Interviewer: The target is a bacterial cyclophilin-like domain-containing protein: MHIKFTIDGATVEAVLEDNPTARDFASMLPMTAKFEDFHSTEKISYLSRKLSTEGATADYEANVWDITYYVPWGNLAIFYREYRPSRDLIKLGRITTGREALLRSSSFTATIESVEK

The starting antibody Fv, numbered sequentially along each chain, is: VH: DVQLQESGPSLVKPSQTLSLTCSVTGDSISGSPWSWIRKFPGNRLEYMGYVLSEENIFYNPSLKSRISITRDTSKNQYYLDLNSVTTEDTATYYCANHMFDYWGQGTLVTVSA VL: DIVLTQSPATLSVTPGNSVSLSCRASQSVFEYLHWYQQKSHESPRLLIKYATTLQSGIPSRFSGSGSGTDFTLSINSVETEDFGMYFCQQFKSLPATFGGGTKLEIK

Predicted complex (target, then binder):
């Protein structure tokens, strides 16, 4: 499934994983989400509800430009720098294009929606 | 600059409900967790819980049957209710943002007959 | 709950000397640990975030090290304004938990 973020008129594209948690995230779209910088390695956003983690193993080690879900606090985490391994992550997807828009501000609001076709 | 300020009564009788307000300026409380923490006599700190929305709330299991954390985004305030208090709930109560880099000044609540 | 054990409970030091404060977690918290200073009648003041990152506005004589289960707050050349309580806090898991504190006092 393809999704896009719109940030101050710029488009960021991503592809979601085919797992139960990523599908639960997709079921919340479209949404407006506030992102903030965390630890100078990632942009985080808290969801209005926690995602289902049924059947998931929350032990994924994030790669740069992964979209992940941090289970203990229920937040999205998009990594833009390599960071030391962390547990309690589930991979939701990956940023494919327009990555620069995620780095222009320490915080920003994005509209996130599914892309048809 | 984010600022948090606790307000409410400084004295509560046993078995009553302790009710506090945190007023936030310099940031919107929408879209992130906002926490309550308390410090007992003797310098022990306890994380009480957070509110983000009606569907995303955490309460420390030690308080789960007695605690309620709610918010009013139109006033940019969030609230603590602690039911059925005892003298063991005497503490300084703090509100804090989700990254714990901004804290209120704290308010001492004494539970006494 | 993740237990944080701070040692020593009290540390007496002459100004100008350096000290290290220990915080040990009962299980790995990775780098999700903060250090605070708290003086009497004040709110906690964030010193070190994410185990090692100096908070803006905090003097460079403060530093943090460690990851996983063992963490250290170091103060080089202690000044009289540094006396007070020091707490560690983990926020890897809910509930967030705090150490019991170290009191830094004048010798």
């Amino acid at each position: 499934m393809h999704i896009k973020f719109t940030i101050d008129g710029a488009t960021v594209e991503a592809v979601l994983e085919d797992n139960p948690t990523a599908r639960d995230f997709a079921s919340m779209l479209p949404m407006t989400a506030k992102f903030e910088d965390f630890h100078s390695t990632e942009k985080i956003s808290y969801l209005s509800r926690k995602l289902s983690t049924e059947g998931a193993t929350a032990d994924y080690e994030a790669n740069v430009w992964d979209i992940t879900y941090y289970v203990p606090w229920g937040n999205l985490a998009i990594f833009y720098r390599e960071y030391r391994p962390s547990r309690d992550l589930i991979k939701l997807g990956r940023i494919t294009t327009g990555r620069e828009a995620l780095l222009r501000s320490s915080s920003f609001t994005a509209t996130i929606e599914s892309v048809e076709k | 600059d984010v600022q948090l300020q606790e307000s409410g009564p400084s004295l509560v009788k046993p078995s009553q409900t302790l009710s506090l307000t945190c007023s936030v300026t310099g940031d919107s409380i929408s879209g992130s967790p906002w926490s309550w923490i308390r410090k007992f006599p003797g310098n022990r700190l306890e994380y009480m819980g957070y509110v983000l929305s009606e569907e995303n709330i955490f309460y420390n299991p030690s308080l789960k049957s007695r605690i309620s954390i709610t918010r009013d985004t139109s006033k940019n305030q969030y609230y603590l209710d602690l039911n059925s208090v005892t003298t063991e709930d005497t503490a300084t109560y703090y509100c804090a943002n989700h990254m714990f880099d901004y804290w209120g000044q704290g308010t001492l609540v004494t539970v006494s007959a | 709950d993740i237990v944080l054990t701070q040692s020593p409970a009290t540390l007496s030091v002459t100004p100008g000397n350096s000290v290290s404060l220990s915080c040990r977690a009962s299980q790995s918290v990775f780098e999700y640990l903060h250090w605070y200073q708290q003086k009497s009648h004040e709110s906690p003041r964030l010193l070190i975030k994410y185990a090692t990152t100096l908070q803006s506005g905090i003097p460079s004589r403060f530093s943090g090290s460690g990851s996983g289960t063992d963490f250290t707050l170091s103060i080089n050349s202690v000044e009289t304004e540094d006396f007070g309580m020091y707490f560690c806090q983990q926020f890897k898991s809910l509930p967030a938990t705090f150490g019991g504190g170290t009191k830094l006092e004048i010798k």

Designer: Every structure and binding outcome here is a computed prediction, not a measurement.

Interviewer: Where does the variant with heavy-chain S32→Y and light-chain E31→D stand against the start?

Designer: Ahead in predicted binding, so it becomes the baseline. Serine only grazes target Y46, whereas tyrosine rests against target K34, which also gains a backbone hydrogen bond from heavy-chain S30. Aspartate keeps glutamate's hydrogen bond to target Y83, adds one to H39 and forms a salt bridge with R84. Either replacement could be responsible.

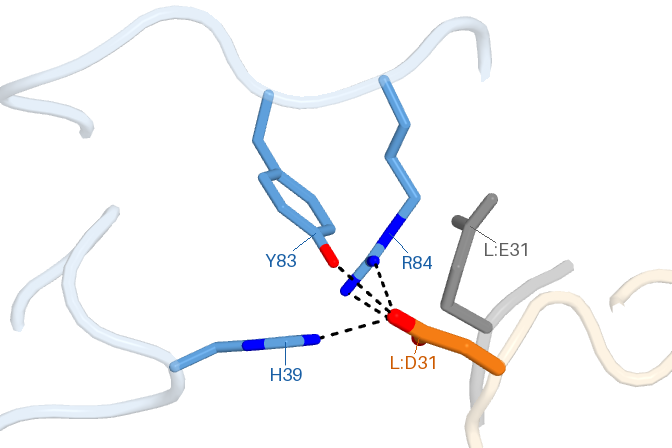
Light-chain E31→D, old side chain gray and new orange, with target H39, Y83 and R84 in blue. In every panel, a dashed line is a polar contact in that particular model; the text counts only contacts that most of the models share.

Interviewer: Is light-chain F30→Y bad news for binding?

Designer: No, predicted binding rises, and this becomes the baseline. Phenylalanine leans on target R87. Tyrosine lies along P85, S86 and R87 and hydrogen-bonds to D88, so its added hydroxyl plausibly anchors the ring against this target loop.

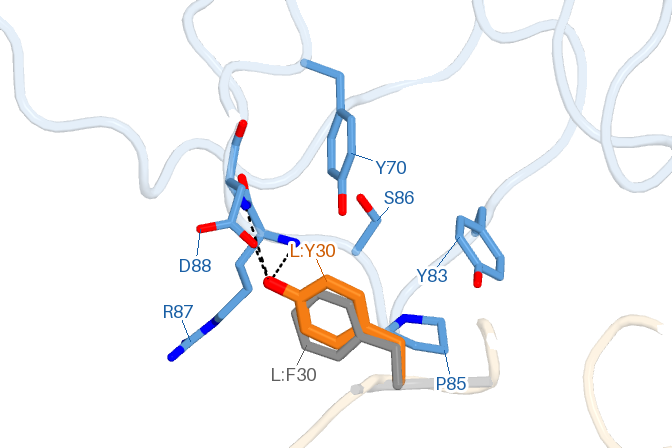
Light-chain F30→Y with target P85, S86, R87 and D88.

Interviewer: Can light-chain T53→E be regarded as beneficial?

Designer: No, it is predicted to be inconsequential, and the baseline stays. Neither residue makes lasting contact with the target, so the new charge apparently has no partner.

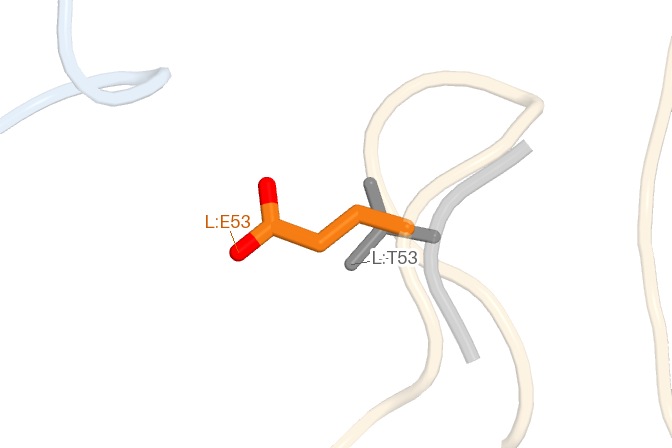
Light-chain T53→E, with no target residue close enough to draw.

Interviewer: Does light-chain F91→Y damage the interface?

Designer: No, binding is expected to hold, though the baseline keeps phenylalanine. Both rings sit against target F38, and the backbone hydrogen bond to target W73 persists. Here a hydroxyl seems to add nothing.

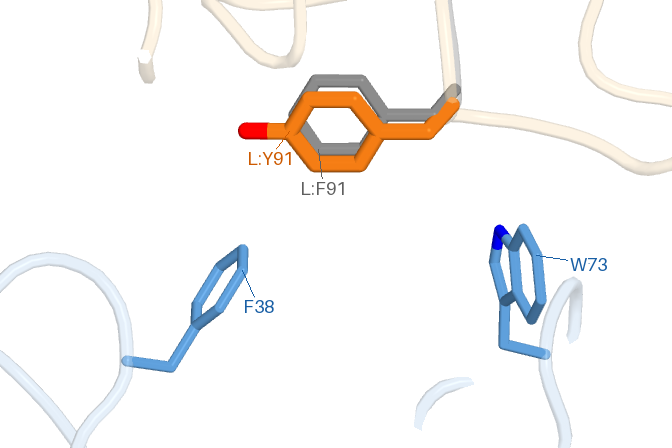
Light-chain F91→Y with target F38 and W73.

Interviewer: Is light-chain Y32→R with light-chain K92→N an upgrade?

Designer: No, it's a predicted downgrade, and both are dropped. Tyrosine nestles among target F38, Y70 and Y83, aromatic residues that arginine merely brushes. Asparagine retains the backbone hydrogen bond to target Y70 but gives up lysine's salt bridge with D88. Light-chain Y30 also loses its bond to that aspartate. Any of these losses could matter.

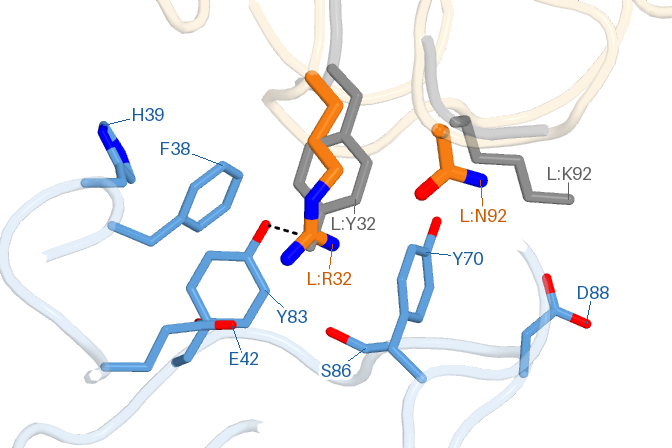
Light-chain Y32→R and K92→N with target F38, Y70, Y83 and D88.

Interviewer: Where does a variant combining heavy-chain L52→M, heavy-chain M99→H and light-chain Y30→S stand?

Designer: Behind the baseline in predicted binding. Methionine at 52 extends leucine's contact with target Y46 to L47 and S48, and histidine adds a hydrogen bond to target E36. But serine holds only P85 of the target loop that tyrosine spans, and light-chain F91 loses its packing against target F38. The losses may outweigh the gains, though no replacement is isolated.

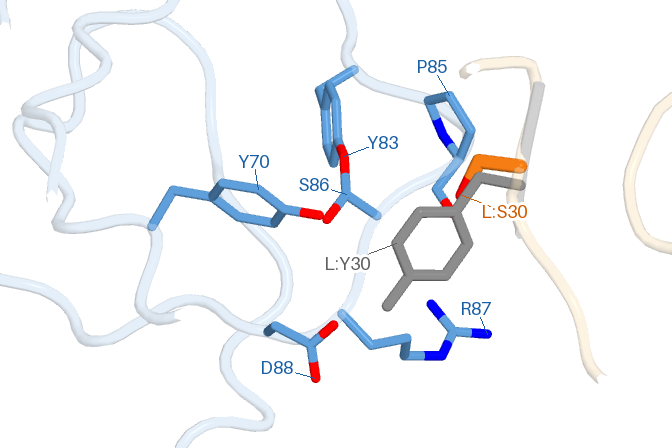
Light-chain Y30→S with target P85, S86, R87 and D88.

Interviewer: Are heavy-chain M99→K, light-chain Y50→L and light-chain S93→T bad news?

Designer: No, good news: modeled binding rises, and all three enter the baseline. Lysine trades methionine's packing against target E36 and F38 for a salt bridge with E36. Leucine covers target F38 and H39 as tyrosine does, while threonine settles against target P72, which serine hardly reaches. The charge pair and threonine's extra methyl are both plausible contributors.

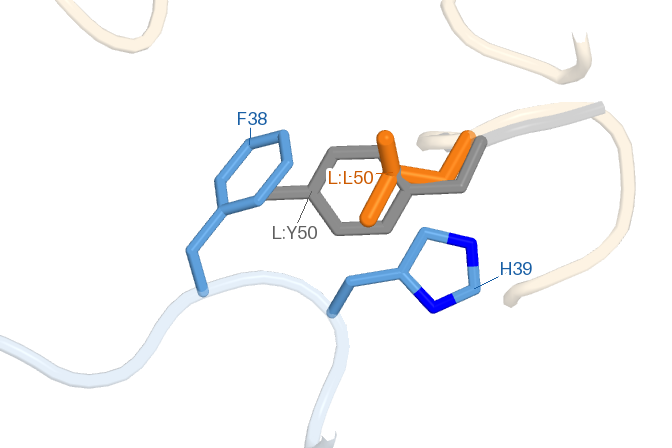
Light-chain Y50→L with target F38 and H39.

Interviewer: Is heavy-chain N56→R beneficial for engaging the target?

Designer: No, it is predicted to be detrimental, so asparagine stays. Asparagine hydrogen-bonds to the backbone of target L47 and lies against R49 and K50. Arginine keeps that bond and adds others to the backbones of target W73 and G74, so the contacts don't readily explain the decline. Positive charge near two basic residues may be the cost.

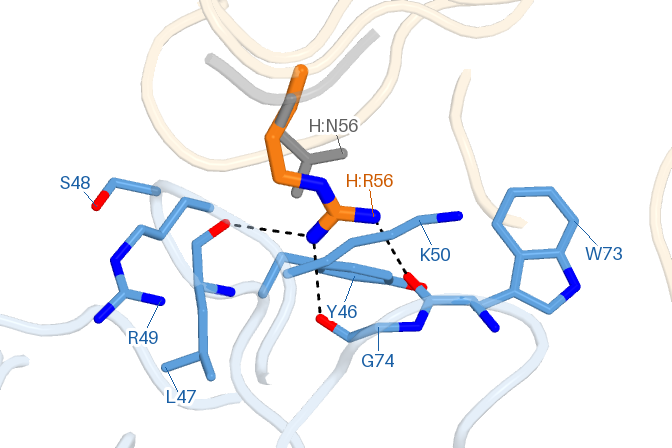
Heavy-chain N56→R with target L47, R49, K50, W73 and G74.

Interviewer: Does heavy-chain N56→R together with light-chain D31→H damage the interface?

Designer: Yes, predicted binding suffers badly, and neither is kept. Arginine makes the same backbone bonds, with its charge close to target K50. Histidine touches target S86 but forfeits aspartate's hydrogen bonds to H39 and Y83. Bonds elsewhere to target S48 and D88 also disappear. Since arginine alone costs less, histidine probably adds to the harm.

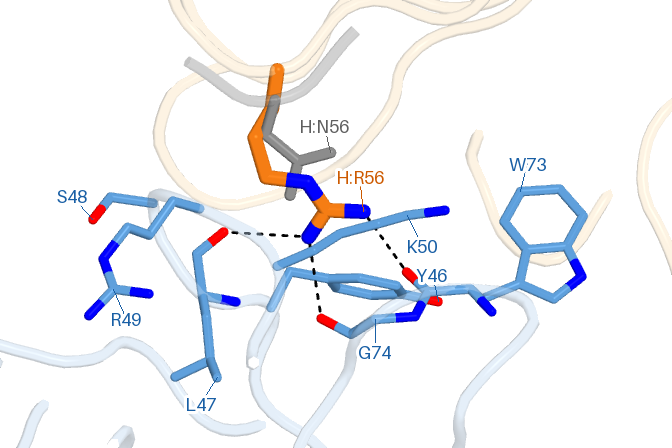
Heavy-chain N56→R with target L47, S48, K50, W73 and G74.

Interviewer: Is light-chain L94→K an upgrade over the baseline?

Designer: No, it's a large predicted downgrade. Both residues contact target W73, but lysine brings a like charge near target K50. Heavy-chain F100 also loses contact with target W73, and heavy-chain N56 with target R49. Repulsion and disturbed packing probably explain the preference for nonpolar leucine.

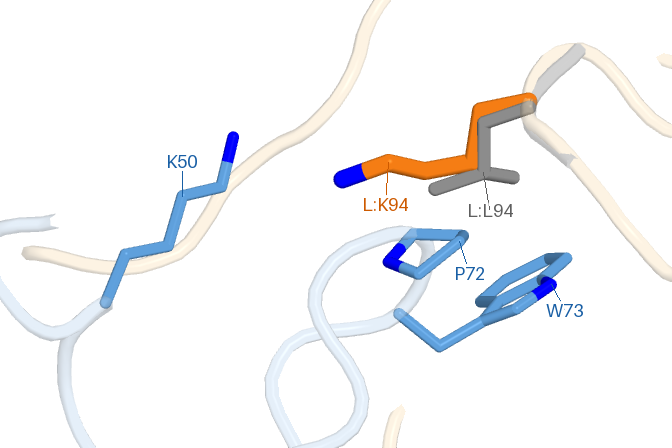
Light-chain L94→K with target K50, P72 and W73.

Interviewer: Where does heavy-chain F100→L with light-chain K92→F stand?

Designer: Far behind the baseline in predicted binding. The smaller leucine loses the ring's hold on target W73. Phenylalanine at 92 preserves the backbone bond to target Y70 but cannot form lysine's salt bridge with D88, and light-chain Y30 lets go of target S86 and D88. The two replacements' effects can't be separated.

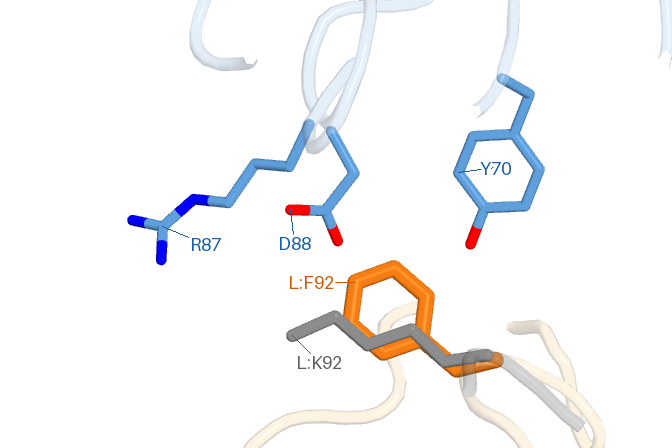
Light-chain K92→F with target Y70, R87 and D88.

Interviewer: Is heavy-chain Y32→K with heavy-chain E55→W bad news?

Designer: Yes, modeled binding suffers, and the baseline stands. Lysine finds no stable partner, so tyrosine's packing against target K34 goes, as does the backbone bond from heavy-chain S30. Tryptophan rests on target R49, which glutamate only skims, but that apparently doesn't compensate.

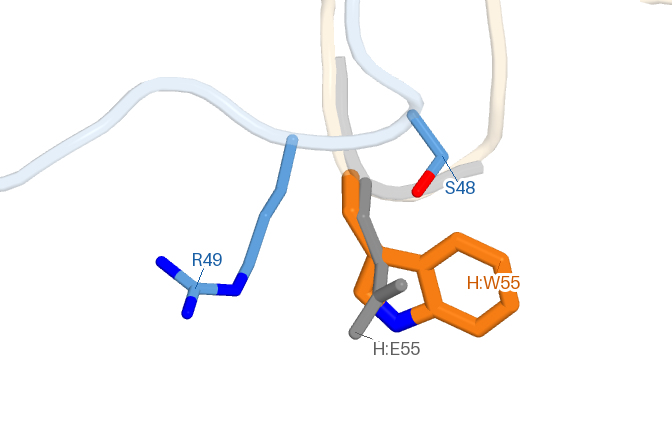
Heavy-chain E55→W with target S48 and R49.

Interviewer: Can heavy-chain E55→R with light-chain D31→T be considered beneficial?

Designer: No, the pair is predicted to be strongly detrimental and is discarded. Arginine sits against target R49, where repulsion is likely. Threonine preserves the hydrogen bonds to target H39 and Y83 but lacks aspartate's packing and charge. Light-chain Y30 again loses its bond to target D88. Both replacements may contribute.

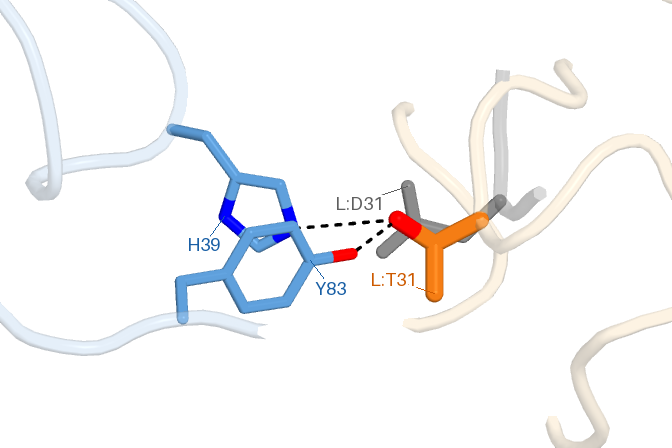
Light-chain D31→T with target H39 and Y83.

Interviewer: Do heavy-chain N56→E and light-chain Y30→L damage the interface?

Designer: Yes, binding is expected to fall sharply, so neither carries forward. Glutamate gains a salt bridge with target K50 but loses asparagine's bond to the L47 backbone. Leucine touches only target P85 and cannot supply tyrosine's hydrogen bonds to D88 and the R87 backbone. The new charge pair seems insufficient to cover those losses.

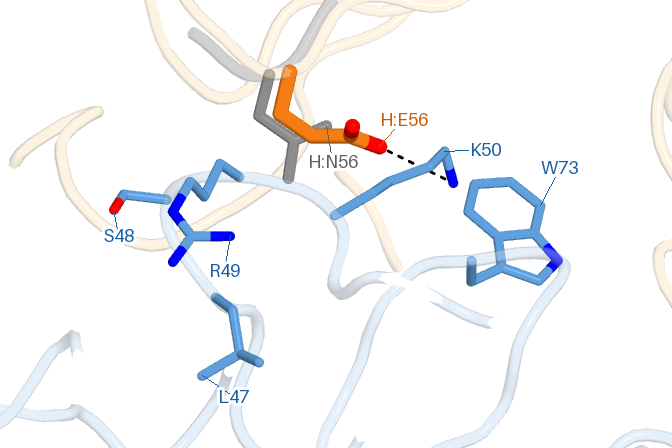
Heavy-chain N56→E with target L47, R49 and K50.

Interviewer: Is heavy-chain S30→E an upgrade?

Designer: No, it's a sideways move in predicted binding, and serine stays. The hydrogen bond to target K34 comes from the binder's backbone, presumably why it survives. Heavy-chain N56 loses contact with target R49 at no evident cost.

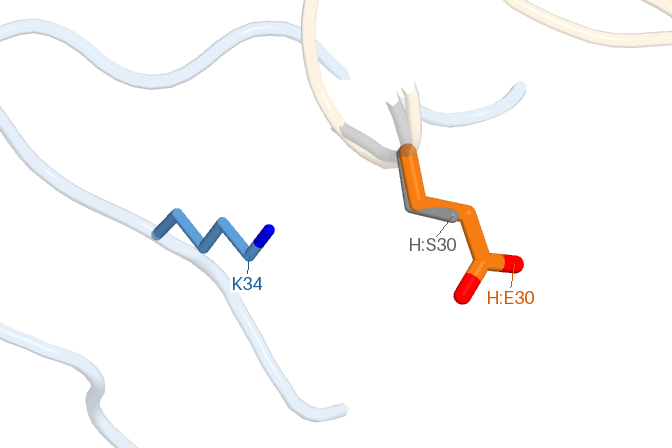
Heavy-chain S30→E with target K34.

Interviewer: Where does the heavy-chain E55→H variant stand?

Designer: Level with the baseline in predicted binding, so glutamate remains. Both residues only graze target S48 and R49, with histidine also brushing K50, and neither appears to contribute much.

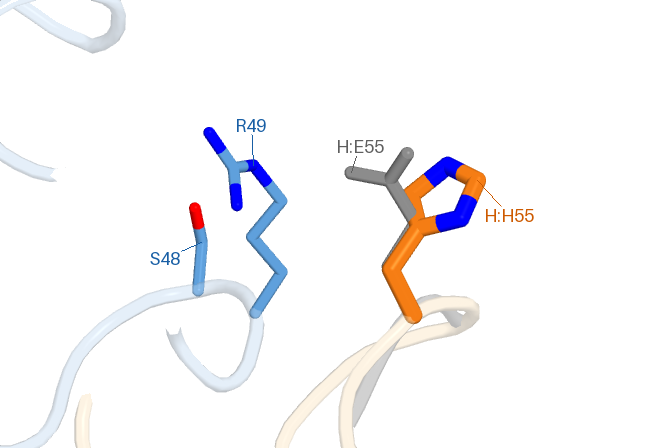
Heavy-chain E55→H with target S48 and R49.

Interviewer: Which design comes out best overall?

Designer: The one carrying heavy-chain S32→Y and M99→K with light-chain F30→Y, E31→D, Y50→L and S93→T. It is predicted to bind far better than the start, with a confidently modeled interface.

Its sequence is: VH: DVQLQESGPSLVKPSQTLSLTCSVTGDSISGYPWSWIRKFPGNRLEYMGYVLSEENIFYNPSLKSRISITRDTSKNQYYLDLNSVTTEDTATYYCANHKFDYWGQGTLVTVSA VL: DIVLTQSPATLSVTPGNSVSLSCRASQSVYDYLHWYQQKSHESPRLLIKLATTLQSGIPSRFSGSGSGTDFTLSINSVETEDFGMYFCQQFKTLPATFGGGTKLEIK

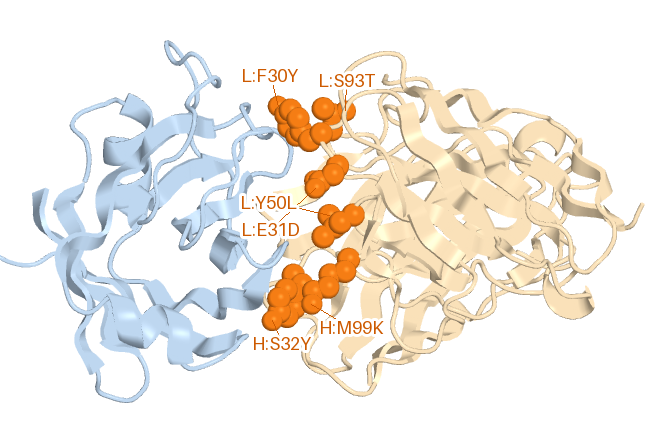
The whole final complex, target pale blue and binder pale orange, with side chains that differ from the start as orange spheres.

Interviewer: What does this target want from a binder?

Designer: The predictions favor aromatic or nonpolar cover for its exposed rings. Heavy-chain Y50, heavy-chain F100 and light-chain L94 meet target W73. Light-chain Y32, L50 and F91 meet target F38, and heavy-chain P33 and L52 meet target Y46.

Around those patches, they favor well-placed polar partners: light-chain Y30 and K92 for target D88, light-chain D31 for target H39 and Y83, and neutral heavy-chain N56 for the target's L47 backbone. Heavy-chain K99 pairing with target E36 and heavy-chain Y32 resting on target K34 also belong to the favored design, though neither is assessed alone.

They disfavor positive charge near target R49 and K50, and variants that strip away packed rings or the bonds to target D88 generally fare worse, with light-chain position 50 accepting leucine. Replacements at light-chain 53, heavy-chain 30 and heavy-chain 55 can be neutral, and added contacts alone don't guarantee better predicted binding.